User: Which surface does this nanobody cover on its target, a leucine-rich repeat domain-containing protein from Sodalis?

Target: MSNDFVTSLPTSLKRLDLSSNYLTSLPQNISALPAGLEKLVLMNNKLTDIPETLFTLPASCEIYTVGNPIPAERKQQIKARINAPDYQGPR

Starting nanobody: QVQLQESGGGLVQAGGSLRLSCATSTHISSIKFMAWFRQAPGKEREFVAVLFWSDGDTDYANSVKNRFTISRDNAKNTVYLQMNSLKPEDTAVYYCAAIKSRRFLIDYDDFDNWGQGTQVTVSS

The two are predicted to dock like this:
Amino acid sequence: MSNDFVTSLPTSLKRLDLSSNYLTSLPQNISALPAGLEKLVLMNNKLTDIPETLFTLPASCEIYTVGNPIPAERKQQIKARINAPDYQGPR
Amino acid sequence: QVQLQESGGGLVQAGGSLRLSCATSTHISSIKFMAWFRQAPGKEREFVAVLFWSDGDTDYANSVKNRFTISRDNAKNTVYLQMNSLKPEDTAVYYCAAIKSRRFLIDYDDFDNWGQGTQVTVSS
């Protein structure tokens, strides 16, 4: 998935479902997703990590990354990040 | 806490169907995700299906796509799993699970409300 894909999305888009697409990574500009986005579904891909820019999405956005081969240590780091008192993204 | 109770499990021959039910507490309006998982003896618990409560959207594990359907009845505070074309490899304890307050679901162990499970046995 390219940076051009993210910037080509309609600004009114509420839901982006990319489940089961064999994605191995997300683009660094994932924070450029439409500001009104309410749901991002990335389940059942081949992601081994998520980019730090995902944490800058609006707090109201639902994000679903289950079913990806993210290492257990990295999953714990992500959970610690989203539970930190200063975190402003989706929990 | 959401209290979850599964029912509808049983013994069925290969090719048959079952419908599982998961009754929830009366306060399901704050639920974000409901899902079905299963665990066969000696295996890790695995994802089966998820329902996004806000809009009713669904997703499935590849092994059950086109055979299983997750659905809901808001008036009865109940989630269903319709299981068709059952195979011996579908034999497992099936659990329903829920998340109330999270918007970012990273892993299946993020579900914090679990039922006790219902046994499904598919004979050849």

Reply: It covers a face of strands and the neighbouring helices. With each chain numbered sequentially, CDR1 and CDR2 gather around target Tyr64, while CDR3 pairs with the backbone of target Ile63 and Thr65 and reaches target Lys75 and Lys79. All structures and outcomes here come from structure prediction, with no measurement of binding.

User: What does D109W do in CDR3?

Reply: It is predicted to be neutral. Binder Asp109 forms a salt bridge with target Lys79, whereas tryptophan finds no steady partner. That bridge seems dispensable, perhaps because binder Asp110 pairs with the same lysine. The starting design remains the incumbent, the best so far and the basis for the next variant.

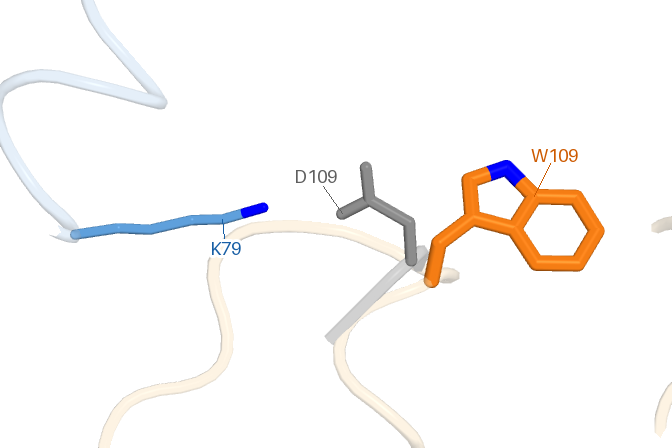
D109W is shown near target Lys79, with the old side chain gray, the new one orange and the target blue. Dashes in these pictures mark polar contacts in a single prediction; only those that persist from model to model count as bonds in the text.

User: And F104L+L105F?

Reply: This pair is predicted to be deleterious. Binder Phe104 fills a hydrophobic pocket, and the smaller leucine no longer reaches target Ile50 or Leu54. At binder position 105, phenylalanine keeps the backbone pairing but loses target Val66. Either loss could be responsible.

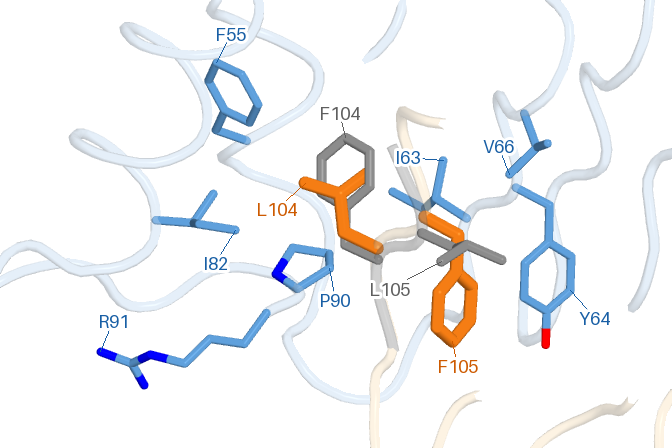
F104L+L105F is shown with target Phe55, Ile63, Tyr64, Val66 and Ile82.

User: How about I106T?

Reply: The replacement is predicted to be neutral. Binder Ile106 rests against target Lys75, Ile78 and Lys79, which the smaller, polar threonine only grazes. New contacts from binder Arg102 to target Ile82 and Asn83 may compensate.

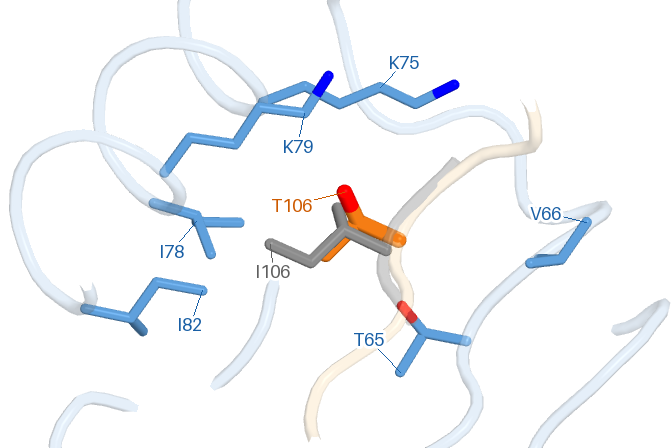
I106T appears beside target Lys75, Ile78 and Lys79.

User: What happens with F111A?

Reply: It too is predicted to be neutral. Neither side chain at this CDR3 position holds a steady contact with the target, which may explain why the ring can go, despite some shifts elsewhere.

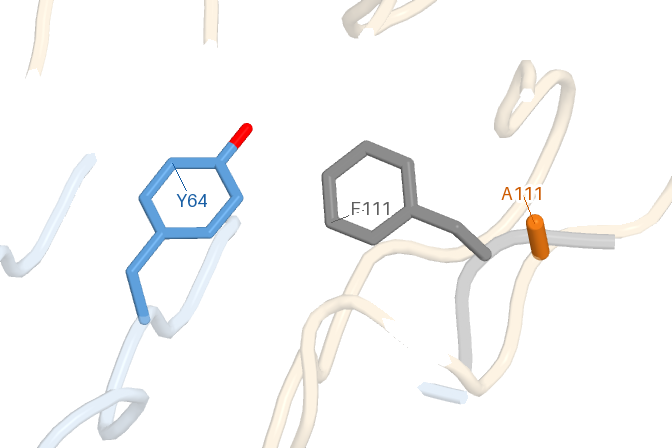
F111A is drawn with target Tyr64.

User: And S54F+Y108N?

Reply: This variant is predicted to be strongly deleterious. In the incumbent, binder Ser54 in CDR2 brushes target Glu62, and binder Tyr108 lies against target Val66. The variant cannot be placed reliably on the target, so contacts cannot show which replacement is at fault.

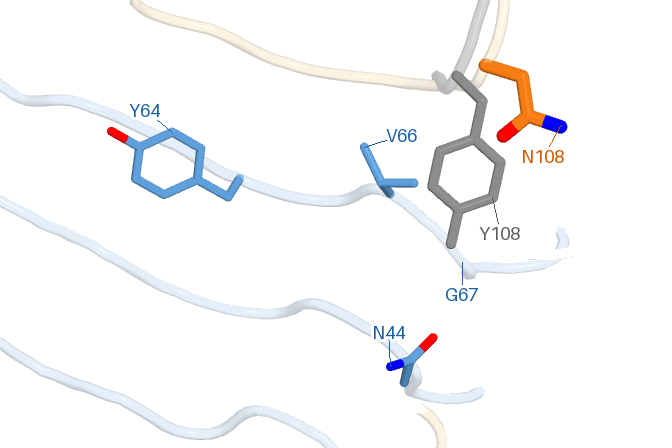
Y108N is shown near target Asn44, Tyr64 and Val66.

User: What about R102Y+Y108E?

Reply: It is predicted to be deleterious. It replaces the binder side chains that touch target Arg91 and Val66, and again no trustworthy pose emerges. Glutamate may suit the nonpolar valine poorly, but its effect is not isolated.

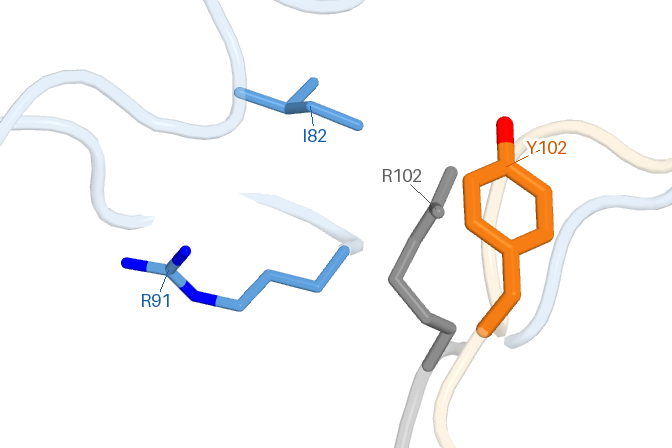
R102Y appears with target Ile82 and Arg91.

User: How does L105V+Y108I fare?

Reply: The pair is predicted to be beneficial and becomes the incumbent. Binder Val105 keeps the backbone pairing and the contact with target Tyr64, while binder Ile108 has no steady partner. Both positions give up target Val66, which binder framework residue Phe37 now meets. Valine's preference for strand conformations may help, though the credit cannot be divided.

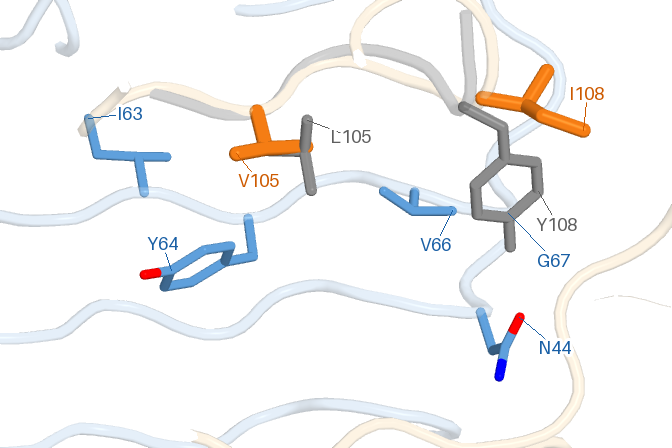
L105V+Y108I is shown with target Ile63, Tyr64 and Val66.

User: And F33L, in CDR1?

Reply: It is predicted to be beneficial and is carried forward. Leucine sits against target Tyr64 just as phenylalanine does, and elsewhere contacts are only lost, so they do not explain the gain. A smaller side chain may simply fit better beside that ring.

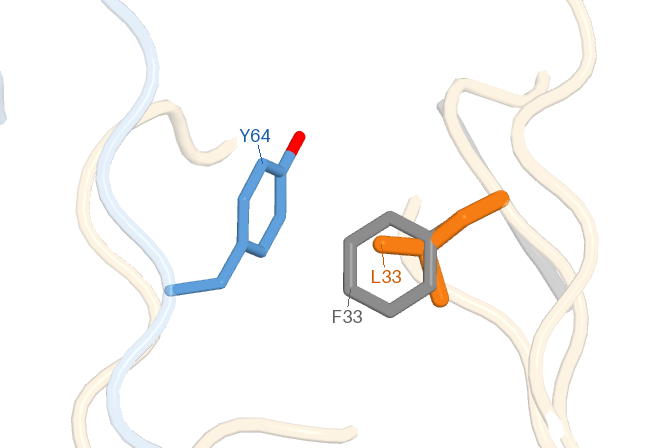
F33L is drawn beside target Tyr64.

User: What does F52W+I106V do?

Reply: Together they are predicted to be neutral, so neither is kept. In CDR2, tryptophan preserves the packing against target Lys39, Val41 and Tyr64 and adds a hydrogen bond to that tyrosine. Binder Val106 retains its backbone bonds but loses target Ile78 and Lys79. A gain and a loss may cancel.

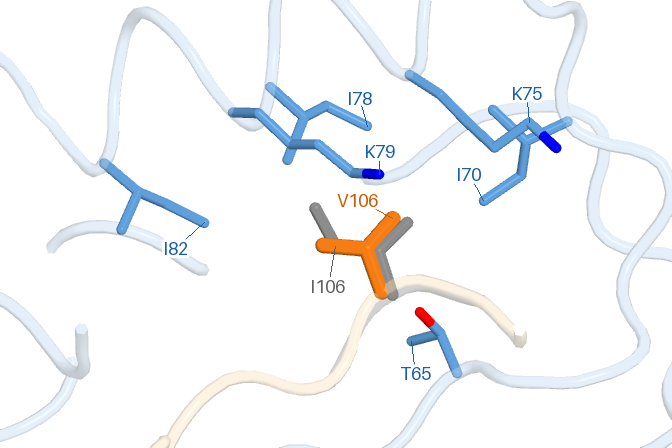
I106V appears with target Thr65, Lys75, Ile78 and Lys79.

User: And W53I+I106V?

Reply: This combination is predicted to be beneficial, making it the incumbent. Binder position 53 in CDR2 has no steady target contact before or after. Binder Val106 keeps its backbone bonds to target Thr65 and Val66 but leaves the helix, and the backbone of binder Tyr60 gains a hydrogen bond to target Ser20. These contacts offer little explanation, and neither replacement is tested alone.

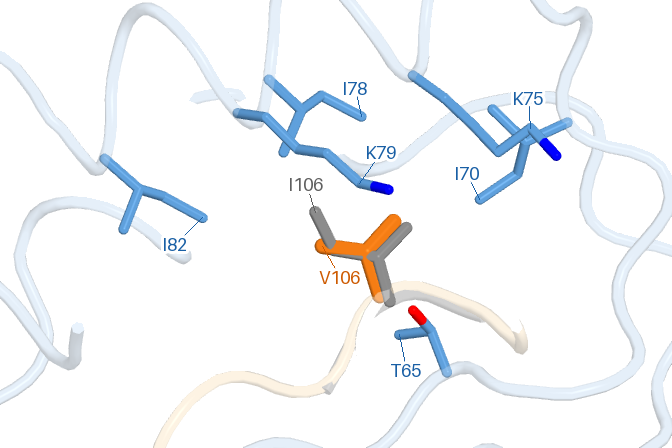
I106V is shown near target Thr65, Ile70, Lys75 and Ile78.

User: What about F104L+F111Y?

Reply: The variant is predicted to be deleterious. Leucine at binder position 104 loses target Ile50, Phe55 and Ile82, while either ring at binder position 111 only skims target Val66. Both variants containing F104L fall behind, suggesting an underfilled pocket, although each carries another replacement.

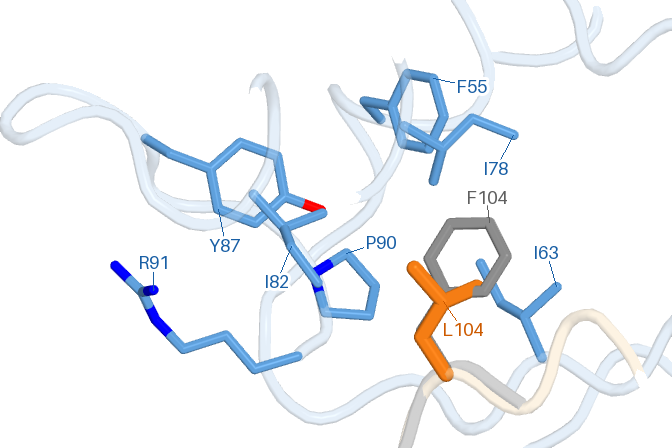
F104L is drawn among target Phe55, Ile63, Ile82 and Pro90.

User: How does F52L+D107Y turn out?

Reply: It is predicted to be strongly deleterious. Tyrosine at binder position 107 still touches target Lys75 and bonds to its backbone, but cannot supply aspartate's salt bridge. Binder Leu52 trades target Lys39 and Val41 for Met43. Lost charge pairing and altered packing may both contribute.

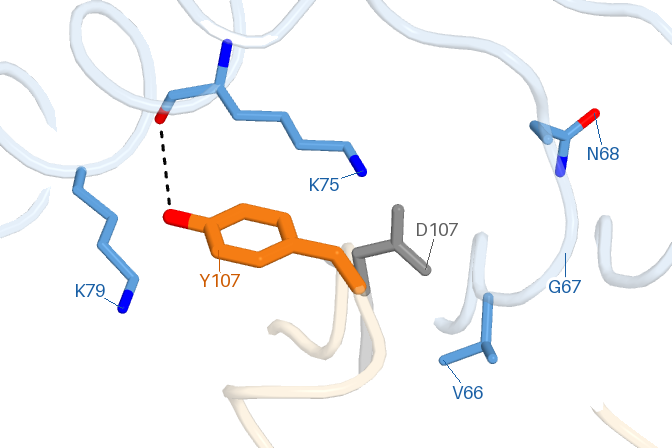
D107Y appears near target Asn68, Lys75 and Lys79.

User: And V50L+V105M?

Reply: This is also predicted to be strongly deleterious. Binder position 50 in CDR2 still meets target Met43, and binder position 105 still meets target Tyr64, but binder Val106 loses its backbone bond to target Val66. The larger side chains may crowd the interface, though the contacts change little for so large an effect.

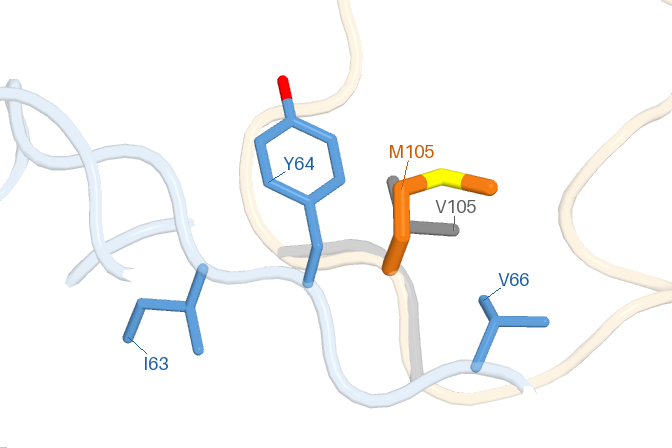
V105M is shown with target Ile63, Tyr64 and Val66.

User: What does R103S do in CDR3?

Reply: It is predicted to be neutral. Serine gives up arginine's packing against target Ser60 and Glu62 and touches target Pro90 instead. The backbone bonds to target Ile63 and Arg91 persist, and may be what matters here.

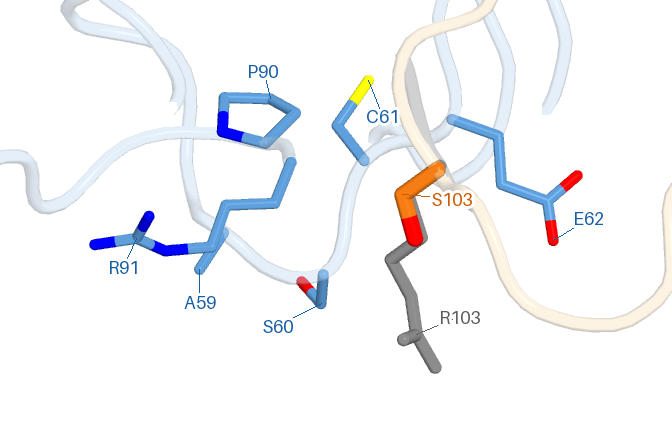
R103S is drawn with target Ser60, Glu62 and Pro90.

User: And R103K?

Reply: Lysine is likewise predicted to be neutral. It keeps the positive charge, the backbone bonds and the packing, and an added contact with target Pro90 brings no evident advantage.

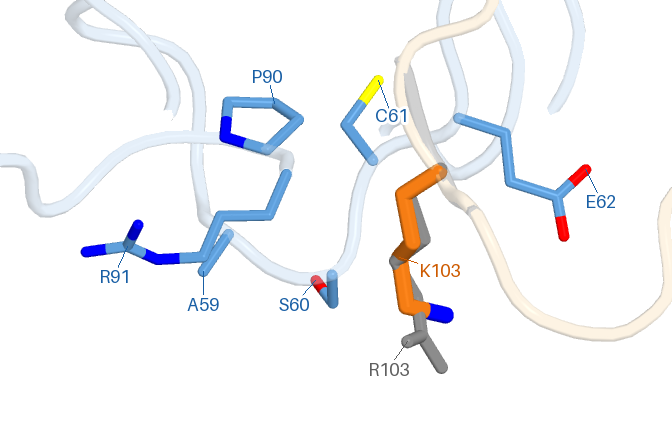
R103K appears beside target Ser60, Glu62 and Pro90.

User: What about R103Y?

Reply: Again the replacement is predicted to be neutral, and the incumbent keeps Arg103. Tyrosine touches the same target residues as lysine. With small, charged and aromatic side chains all tolerated, this position appears to work mainly through its backbone.

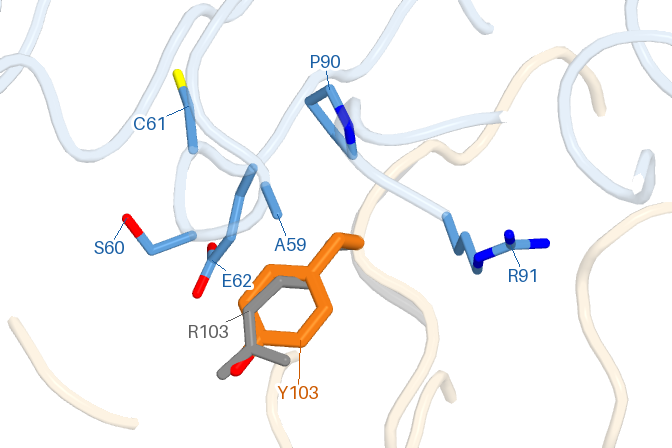
R103Y is shown near target Ser60, Glu62 and Pro90.

User: How does F52R fare?

Reply: It is predicted to be deleterious. Arginine gains a salt bridge with target Glu62, but abandons the ring's packing against target Lys39, Val41 and Tyr64 and brings a positive charge near that lysine. The new bridge apparently does not cover those costs.

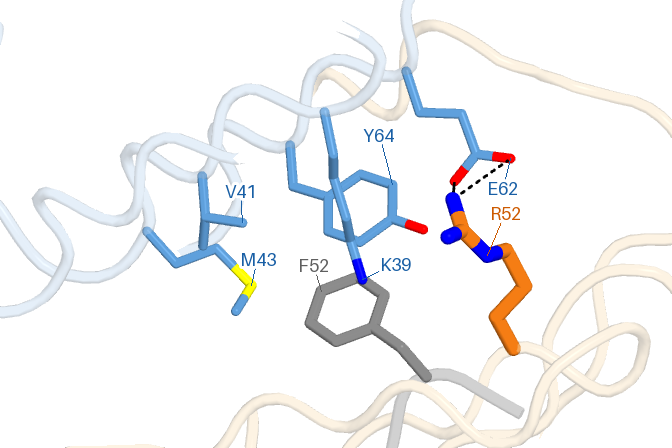
F52R is drawn with target Lys39, Val41, Glu62 and Tyr64.

User: And F52L alone?

Reply: On its own it is predicted to be deleterious. Leucine keeps target Val41 and Tyr64 and adds target Met43, but loses target Lys39, as does binder Asp57. A flat ring probably covers this patch better. The setback is smaller than with F52L+D107Y on the same incumbent, implying that D107Y adds harm in that pair.

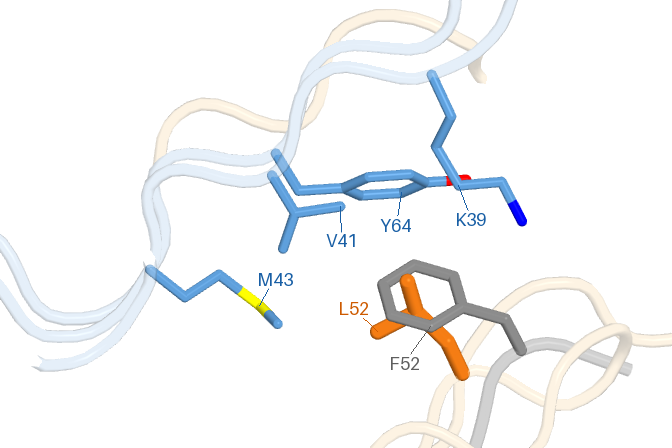
F52L appears among target Lys39, Val41, Met43 and Tyr64.

User: Which design is best overall?

Reply: The incumbent, carrying F33L+W53I+L105V+I106V+Y108I, is predicted to be far better than the start.

Final nanobody: QVQLQESGGGLVQAGGSLRLSCATSTHISSIKLMAWFRQAPGKEREFVAVLFISDGDTDYANSVKNRFTISRDNAKNTVYLQMNSLKPEDTAVYYCAAIKSRRFVVDIDDFDNWGQGTQVTVSS

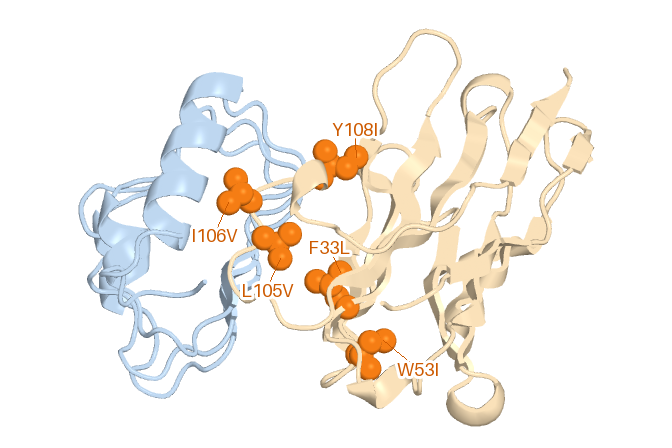
The final complex shows the target in pale blue and the binder in pale orange, with side chains that differ from the start as orange spheres.

User: What does this target want from a binder?

Reply: The predictions favor a CDR3 whose residues 103 to 106 pair with the target backbone, with binder Phe104 filling the pocket around target Phe55, Ile63 and Ile82. Compact valines suit binder positions 105 and 106, and isoleucines suit 53 and 108, though all of these arrive in paired replacements. Around target Tyr64, the favored binder residues are leucine at 33 and an aromatic ring at 52. An acidic residue is favored at binder position 107, opposite target Lys75, while binder positions 103, 109 and 111 appear tolerant.

The predictions argue against leucine or arginine at binder position 52 and tyrosine at 107. Less certainly, because the evidence comes from unseparated pairs, they also disfavor shrinking binder Phe104, enlarging 50 and 105 together, and putting asparagine or glutamate at 108.